The target, a (2Fe-2S)-binding protein from the Parcubacteria group: MSKQLNIPIGDISIGKKKRFEISGKKITVYHLQDGWFALDDECTHKGASLVQGVIIDDHIIECPRHGARFDIKTGKVLALPATHPLKTYKVLVEGDEVVVMIEDDECCGGSGAQDGCCGGQCGCGKNGH

The starting design, a 63-residue minibinder: PRRFRMILPIQGELFHVYFAMLEKPPYVYARQLYPNGKYFDSRIEKDDFYYFKSQALEFEELN

Predicted starting complex, target first:
């Protein structure tokens, strides 16, 4: 079950970024010359907030604390001290909105909150893994 | 400053990384080299340096 973040397309100018929080996740959305991208906000090195960093060459985000760098379009690490990529999120532009797709934990479904999962990997355990 | 070279596995690739270790302030500067001659410089802490040394496939102090 997916959730999504809807952002008016004018909220973030080209070359800028903005952090959002949804479902316990901190996500930074980037408006680059050739499109929109969304990545986890926390640097994989020690959790510094990447929205406070610098966009370099329209495709690199540099962490403000220790200068770890990531490719904004892919989440891959480009420079130490980070060694693990950022999670990326699918982004669509629909009319005057930018839509960031955010996956929740997988669930077998459930009525109300989370009960009754049940089929598939569901073998009736609502107690996931 | 003391200088070092490591070969480090990062995201499934091997990188030559050169380090310069300062005493005051106790920072370590790292240059991560790419095959096309490009590089990225970063400043890391000494605890990062020793962690990377423990993960390195090769480690050499340079003169």
């Amino acid at each position: 079950m997916s959730k999504q973040l809807n952002i008016p397309i004018g909220d973030i100018s080209i070359g800028k970024k903005k952090r959002f929080e949804i479902s316990g996740k901190k996500i930074t959305v980037y408006h680059l010359q050739d499109g929109w991208f969304a990545l986890d906000d926390e640097c994989t090195h020690k959790g510094a907030s990447l929205v406070q960093g610098v966009i370099i060459d329209d495709h690199i985000i540099e962490c403000p604390r220790h200068g770890a760098r990531f490719d904004i379009k892919t989440g891959k690490v480009l420079a130490l001290p980070a060694t693990h990529p950022l999670k990326t999120y699918k982004v669509l532009v629909e009319g005057d909105e930018v839509v960031v797709m955010i996956e929740d934990d997988e669930c077998c479904g459930g009525s109300g909150a989370q009960d009754g999962c049940c089929g598939g990997q569901c073998g009736c355990g609502k107690n996931g893994h | 400053p003391r200088r070092f070279r490591m070969i480090l596995p990062i995201q499934g690739e091997l990188f030559h990384v050169y380090f310069a270790m300062l005493e005051k302030p106790p920072y370590v500067y790292a240059r991560q080299l790419y095959p096309n001659g490009k590089y990225f410089d970063s400043r890391i802490e000494k605890d990062d340096f020793y962690y990377f040394k423990s993960q390195a496939l090769e480690f050499e102090e340079l003169n």

The site centered on a target loop running from Lys76 to Pro85, flanked by His45, Lys46 and His66 in other loops and by Ile60 and Arg69 in strands. The binder met it with a four-stranded sheet, loops and a helix, combining nonpolar contacts with hydrogen bonds to the target's backbone. None of these binders was made or assayed, and all structures and binding effects are computed predictions.

Round 1 introduced Asp47Glu in the binder's helix, where the aspartate formed a salt bridge with target Lys46. In this variant, the predicted hold on the target was essentially unchanged, and the starting design remained the running best. The longer glutamate found no lasting partner, and binder Glu45 also lost its bridge to Lys46, suggesting that these charge pairs contributed little.

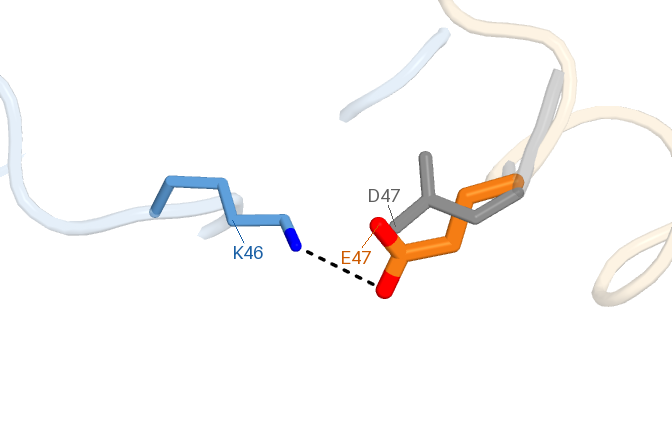
Asp47Glu beside target Lys46, with the old side chain gray, the new one orange and target residues blue. The close-ups each come from a single predicted structure, whose polar contacts are dashed; a bond that most other predictions lack is treated as absent in the text.

Round 2 combined Val17Trp/Tyr34Met. Val17, in the binder's second strand, rested against target Leu80, while Tyr34, in the third, hydrogen-bonded to the backbone of target Leu78. Compared with the running best, the variant showed a large loss of predicted affinity. It could not be placed reliably on the target. Tryptophan may have crowded Leu80, and methionine lacks tyrosine's hydroxyl, but the effects could not be separated.

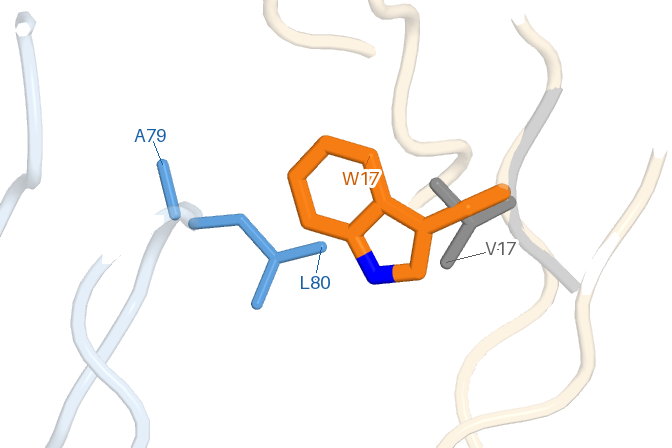
Val17Trp with target Ala79 and Leu80.

Round 3 paired Leu8Lys/Phe52His. Leu8, in the binder's first strand, grazed target Leu80, and the helix residue Phe52 lay against target Leu80, Pro81 and Thr83. The mutations were predicted to destabilize the complex severely, and no dependable binding mode emerged. Each brought polarity to a largely nonpolar patch, so either could have been responsible.

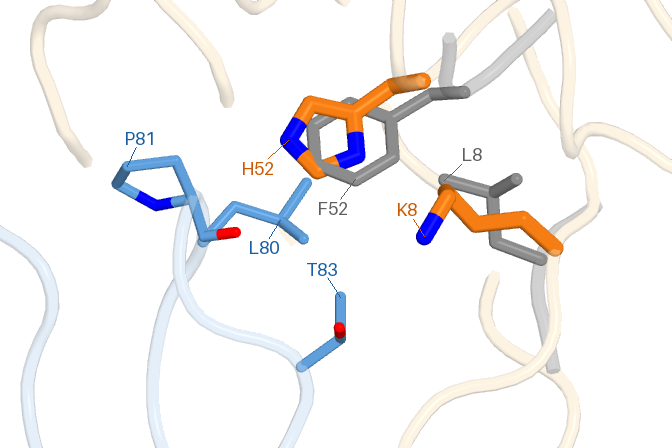
Leu8Lys/Phe52His with target Leu80, Pro81 and Thr83.

Round 4 changed the same ring alone, with Phe52Tyr. The binder's modelled grip was about the same, and the phenylalanine stayed. Tyrosine still covered target Leu80 and Pro81, giving up Thr83 but hydrogen-bonding to the Pro81 backbone, apparently an even exchange.

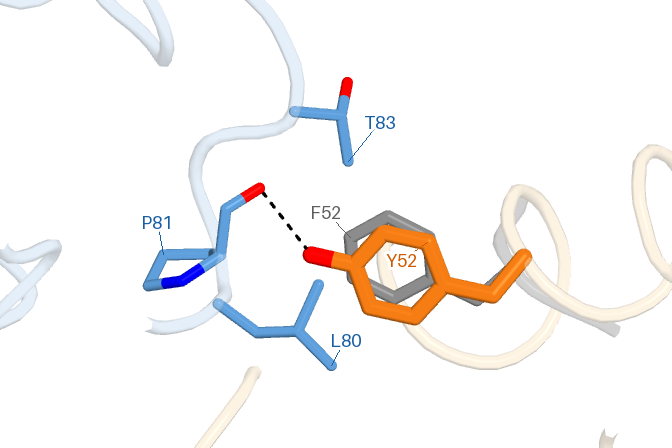
Phe52Tyr with target Leu80, Pro81 and Thr83.

Round 5 made Asp48Thr in the helix, where the aspartate touched and hydrogen-bonded to target His45. Relative to the running best, the binder lost predicted affinity, and its placement became uncertain. A neutral, branched threonine was probably a poor substitute for a carboxylate as the histidine's partner.

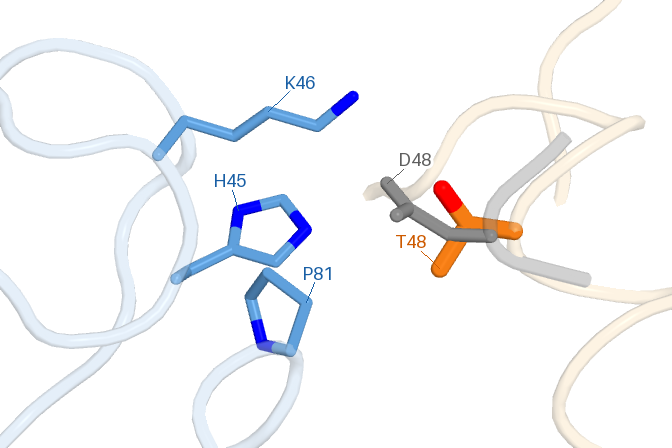
Asp48Thr with target His45, Lys46 and Pro81.

Round 6 introduced Gln32Trp in the third strand, replacing a glutamine that hydrogen-bonded to the backbone of target Leu80. The mutation destabilized the computed complex and left no well-defined arrangement. The rigid indole may have been too bulky to fit so near the target loop.

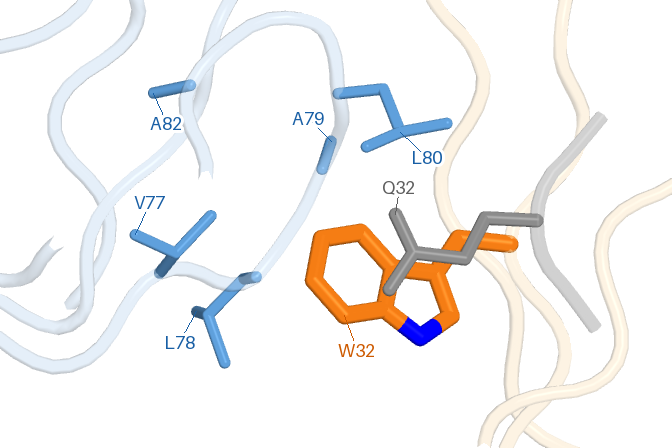
Gln32Trp with target residues Val77 through Leu80 and Ala82.

Round 7 made Ile10Lys in the first strand, where isoleucine sat against target Leu80 and Thr83. The variant's predicted hold was far weaker, with no trustworthy pose. Burying a lysine's charge against leucine would cost it water without supplying a countercharge, a plausible cause.

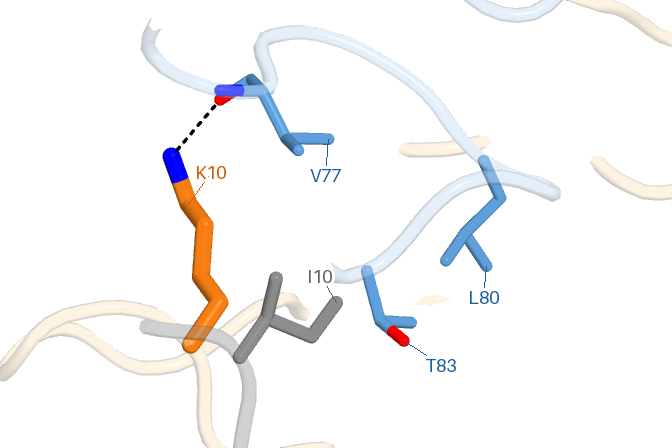
Ile10Lys with target Val77, Leu80 and Thr83.

Round 8 returned to the glutamine bonded to the target's Leu80 backbone, with Gln32Val. The binder gained predicted affinity over the running best and replaced it. Valine only brushed target Leu78, Ala79 and Leu80, but its surroundings shifted. Binder Phe19 and Ile44 now reached Leu80, and binder Glu13 formed a salt bridge with target Lys76. In exchange, binder Ile10 left Leu80, Phe40 left Ala79, and Asp41 lost its backbone hydrogen bond to target Arg69. A compact nonpolar residue may have let the sheet settle better around Leu80.

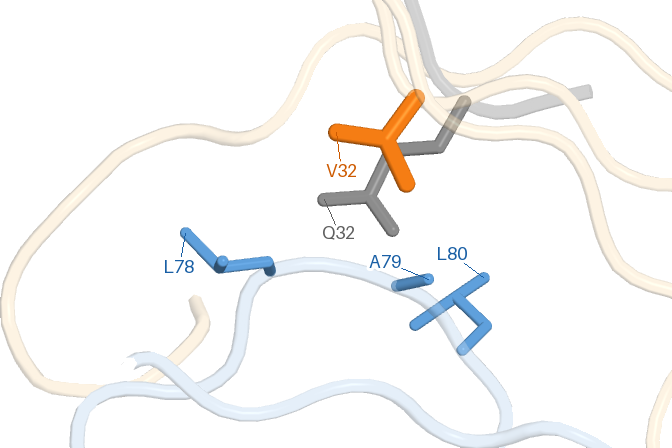
Gln32Val with target Leu78, Ala79 and Leu80.

Round 9 combined Gln11Asn/Ile44Phe. Gln11, in a binder loop, touched target Lys76 and Val77 and hydrogen-bonded to the Val77 backbone. Ile44, in the fourth strand, met target Leu80 and Pro81. Together the mutations were predicted to destabilize the complex. Both new residues kept those contacts, and Asn11 added a main-chain hydrogen bond with target Thr83. Elsewhere, some nonpolar contacts formed, but binder Phe19 left Leu80, Phe40 left target Ile60, and the Glu13 salt bridge broke. This round alone could not assign the loss to either mutation.

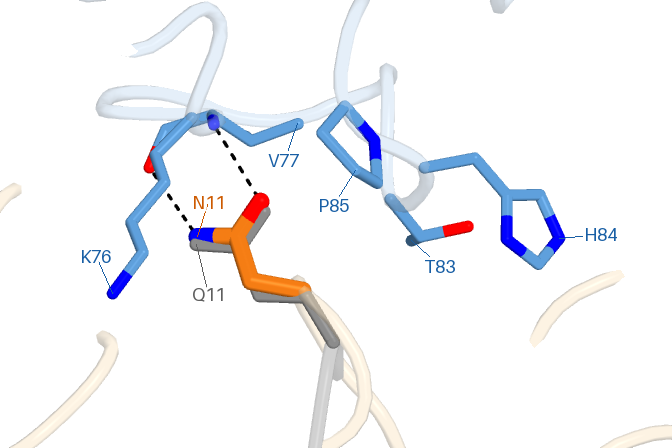
Gln11Asn with target Lys76, Val77, Thr83, His84 and Pro85.

Round 10 made Ala30Leu in the third strand, where alanine lay just within reach of target Leu80. The expected hold on the target was much weaker, and the binder had no reliable position. The added carbons probably occupied space that Leu80 needed.

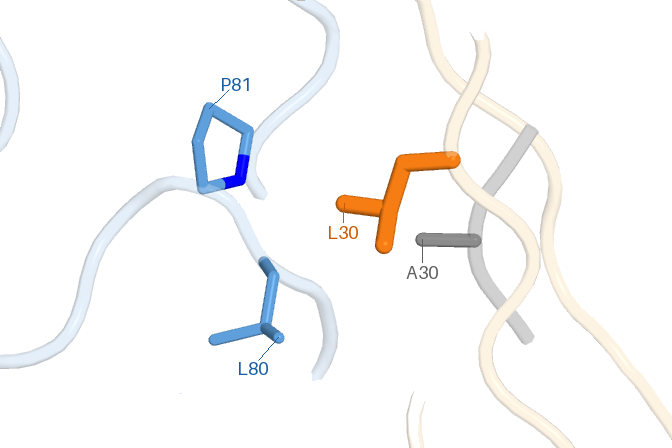
Ala30Leu with target Leu80 and Pro81.

Round 11 introduced Arg43Lys in the fourth strand, at a residue that skimmed target His66. Against the running best, predicted affinity showed no real change, and arginine was retained. Lysine made the same glancing contact, consistent with a peripheral position that accepted either positive side chain.

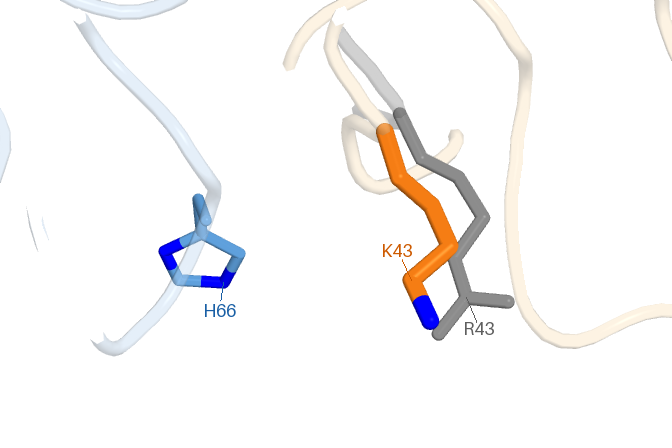
Arg43Lys beside target His66.

Round 12 made Ser42Met, next door, where serine hydrogen-bonded to the backbone of target Leu80. The mutation strongly destabilized the modelled complex, leaving its geometry unresolved. Methionine has no hydroxyl and is much longer, so a lost bond, crowding or both could explain the result.

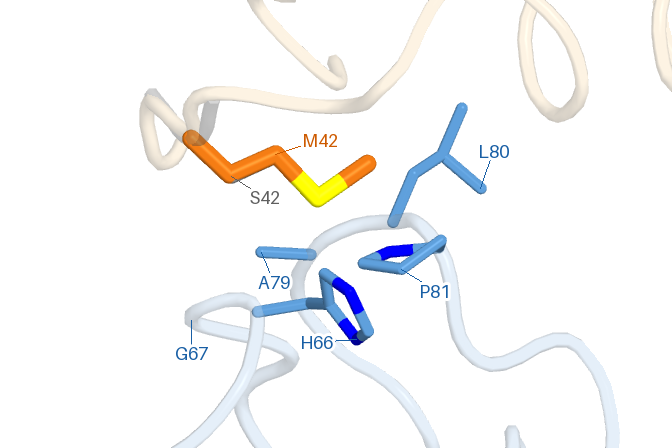
Ser42Met, laid onto the earlier design's pose, with target His66, Gly67, Ala79, Leu80 and Pro81.

Round 13 paired Pro25Glu/Phe40Tyr. Pro25, in a binder loop, had no persistent target contact, while Phe40, in the fourth strand, lay against target Ile60, Arg69 and Leu78. The variant's predicted hold was stronger, and it became the running best. Glu25 stayed clear of the target, and Tyr40 kept Ile60 and Leu78 but not Arg69. Binder Ile10 gained target Val77 and Leu80, and Gln11 formed a main-chain hydrogen bond with target Thr83. Binder Val17 left Leu80, and the Glu13 salt bridge disappeared. Better seating around positions 10 and 11 may have helped, though neither mutation could be credited alone.

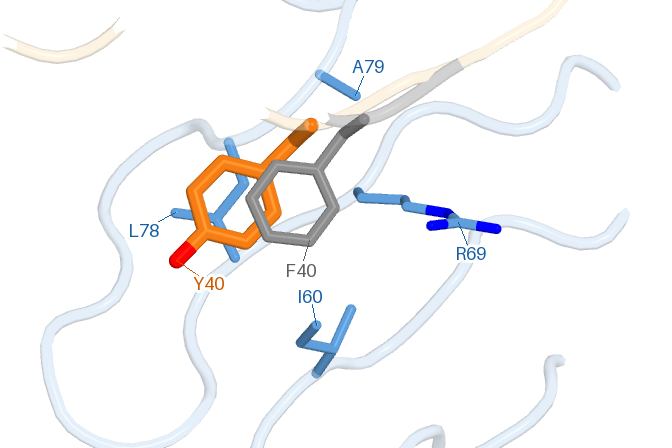
Phe40Tyr with target Ile60, Arg69, Leu78 and Ala79.

Round 14 made Ile44Trp, at the residue touching target Leu80 and Pro81. Compared with the running best, the binder suffered a large loss of computed affinity and could not be positioned with confidence. Tryptophan was probably too large for the space that isoleucine filled.

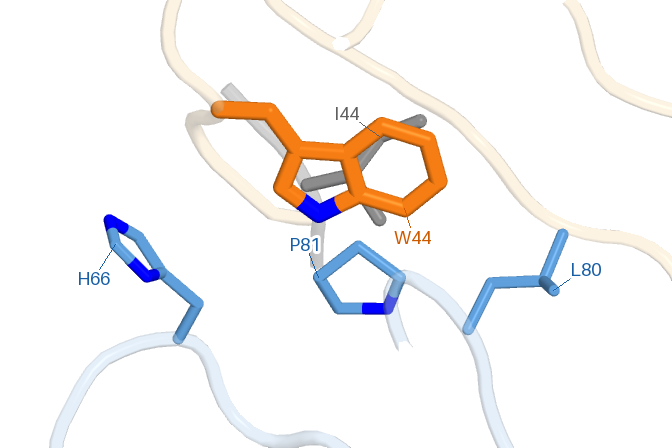
Ile44Trp with target His66, Leu80 and Pro81.

Round 15 introduced Val32Ala, shortening a side chain in light contact with target Leu78, Ala79 and Leu80. The mutation was predicted to destabilize the complex greatly. Alanine made no sustained target contact, and binder Asp48 lost its contact with target Pro81, although Val17 regained Leu80. These modest changes hardly explained so large an effect, but valine may have filled a gap or supported the strand, as branched residues often do.

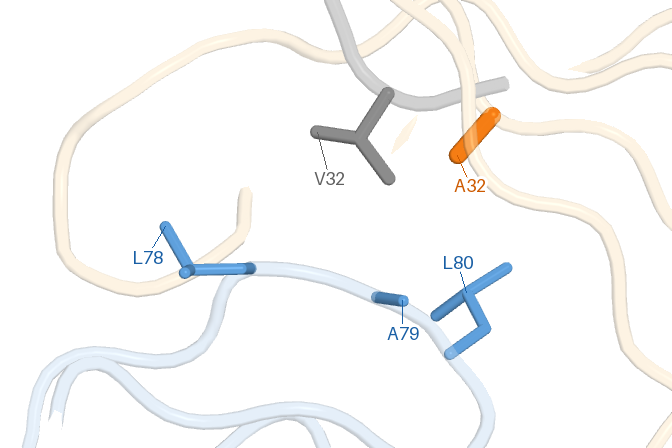
Val32Ala with target Leu78, Ala79 and Leu80.

Round 16 combined Tyr34Asn/Phe52Arg. Tyr34 by then leaned on target Leu78 and hydrogen-bonded to the backbone of target Val77, while Phe52 covered target Leu80, Pro81 and Thr83. The variant's modelled grip was far weaker. Asn34 had no stable target contact, and Arg52 only grazed Thr83. Despite new contacts elsewhere, binder Ile10 left Val77, and Gln11 lost both its bond to Thr83 and its contact with target Pro85. Removing the aromatic rings likely stripped away much nonpolar contact, though their individual shares were unknown.

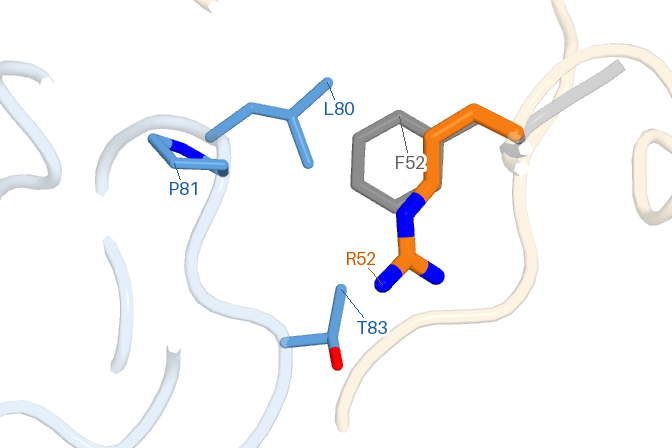
Phe52Arg with target Leu80, Pro81 and Thr83.

Round 17 made Gln11Asn alone. The glutamine touched target Lys76, Val77 and Pro85, and hydrogen-bonded to the backbones of Val77 and Thr83. The binder showed a gain in predicted affinity and became the running best. Asparagine kept everything except the Pro85 contact, so the contacts did not explain the gain, though a shorter amide may lose less freedom on binding. The result pointed to Ile44Phe as the likelier liability in round 9, albeit in a different background.

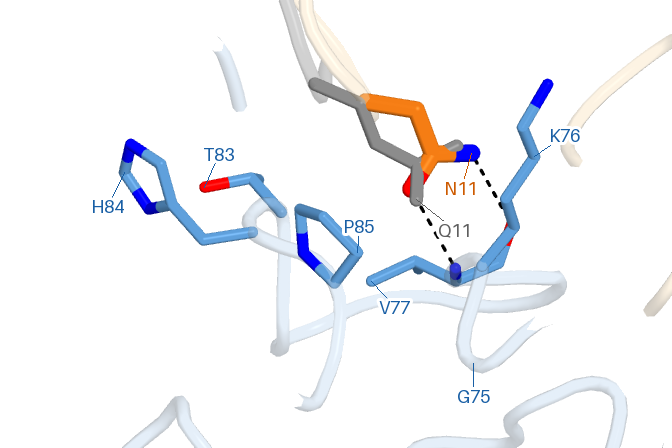
Gln11Asn with target Gly75, Lys76, Val77, Thr83, His84 and Pro85.

Round 18 introduced Asp48Leu, where aspartate hydrogen-bonded to target His45 and touched Pro81. The mutation destabilized the predicted complex. Leucine kept Pro81 but could not bond to His45. Binder Tyr34 also lost a hydrogen bond to the target's Leu78 backbone, Tyr40 left target Ala79, and Glu45 left target His66. As with threonine, the missing carboxylate was the likely cause.

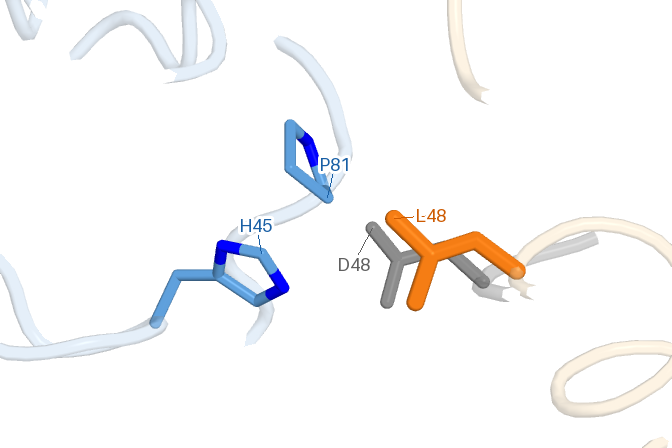
Asp48Leu with target His45 and Pro81.

Round 19 made Asn11Trp, replacing the residue that touched target Lys76 and Val77 and bonded to the Val77 and Thr83 backbones. The variant's expected hold was much weaker, and no credible pose was found. The indole probably could neither fit there nor reproduce the amide's hydrogen bonding.

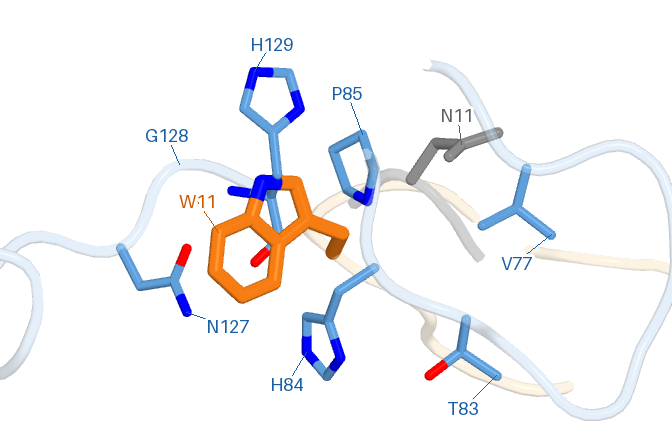
Asn11Trp, laid onto the earlier design's pose, with target Val77, Thr83, His84, Pro85, Asn127, Gly128 and His129.

The best design overall came from round 17 and carried Gln11Asn/Pro25Glu/Gln32Val/Phe40Tyr. It was predicted to bind far better than the starting design, with a confidently modelled interface.

Its sequence: PRRFRMILPINGELFHVYFAMLEKEPYVYARVLYPNGKYYDSRIEKDDFYYFKSQALEFEELN

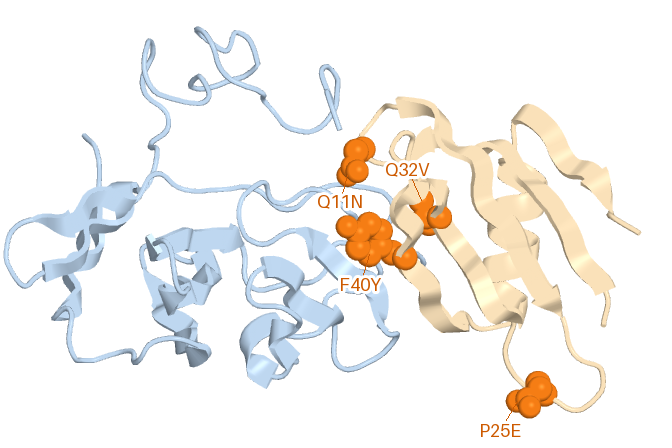
The final complex, with the target pale blue, the binder pale orange and side chains that differ from the start as orange spheres.

The predictions favored, above all, a closely fitted nonpolar surface around target Leu80 and Pro81, supplied by binder Ile10, Phe19, Ile44 and Phe52, with tyrosine an acceptable alternative at 52. Nearby, binder position 30 favored alanine over leucine, and position 32 favored valine over glutamine, tryptophan or alanine. Binder Tyr34 and Tyr40 covered target Leu78 with aromatic rings, although neither position was varied alone.

The favored polar groups were mostly short and precisely placed: binder Asn11 against the backbones of target Val77 and Thr83, binder Ser42 against the Leu80 backbone, and binder Asp48 against target His45. The salt bridges to target Lys46 and Lys76 appeared dispensable, and binder positions 43 and 47 tolerated conservative changes. The predictions argued against a positive charge at binder position 10, bulky side chains at 11, 30, 32, 42 or 44, and loss of the carboxylate at 48.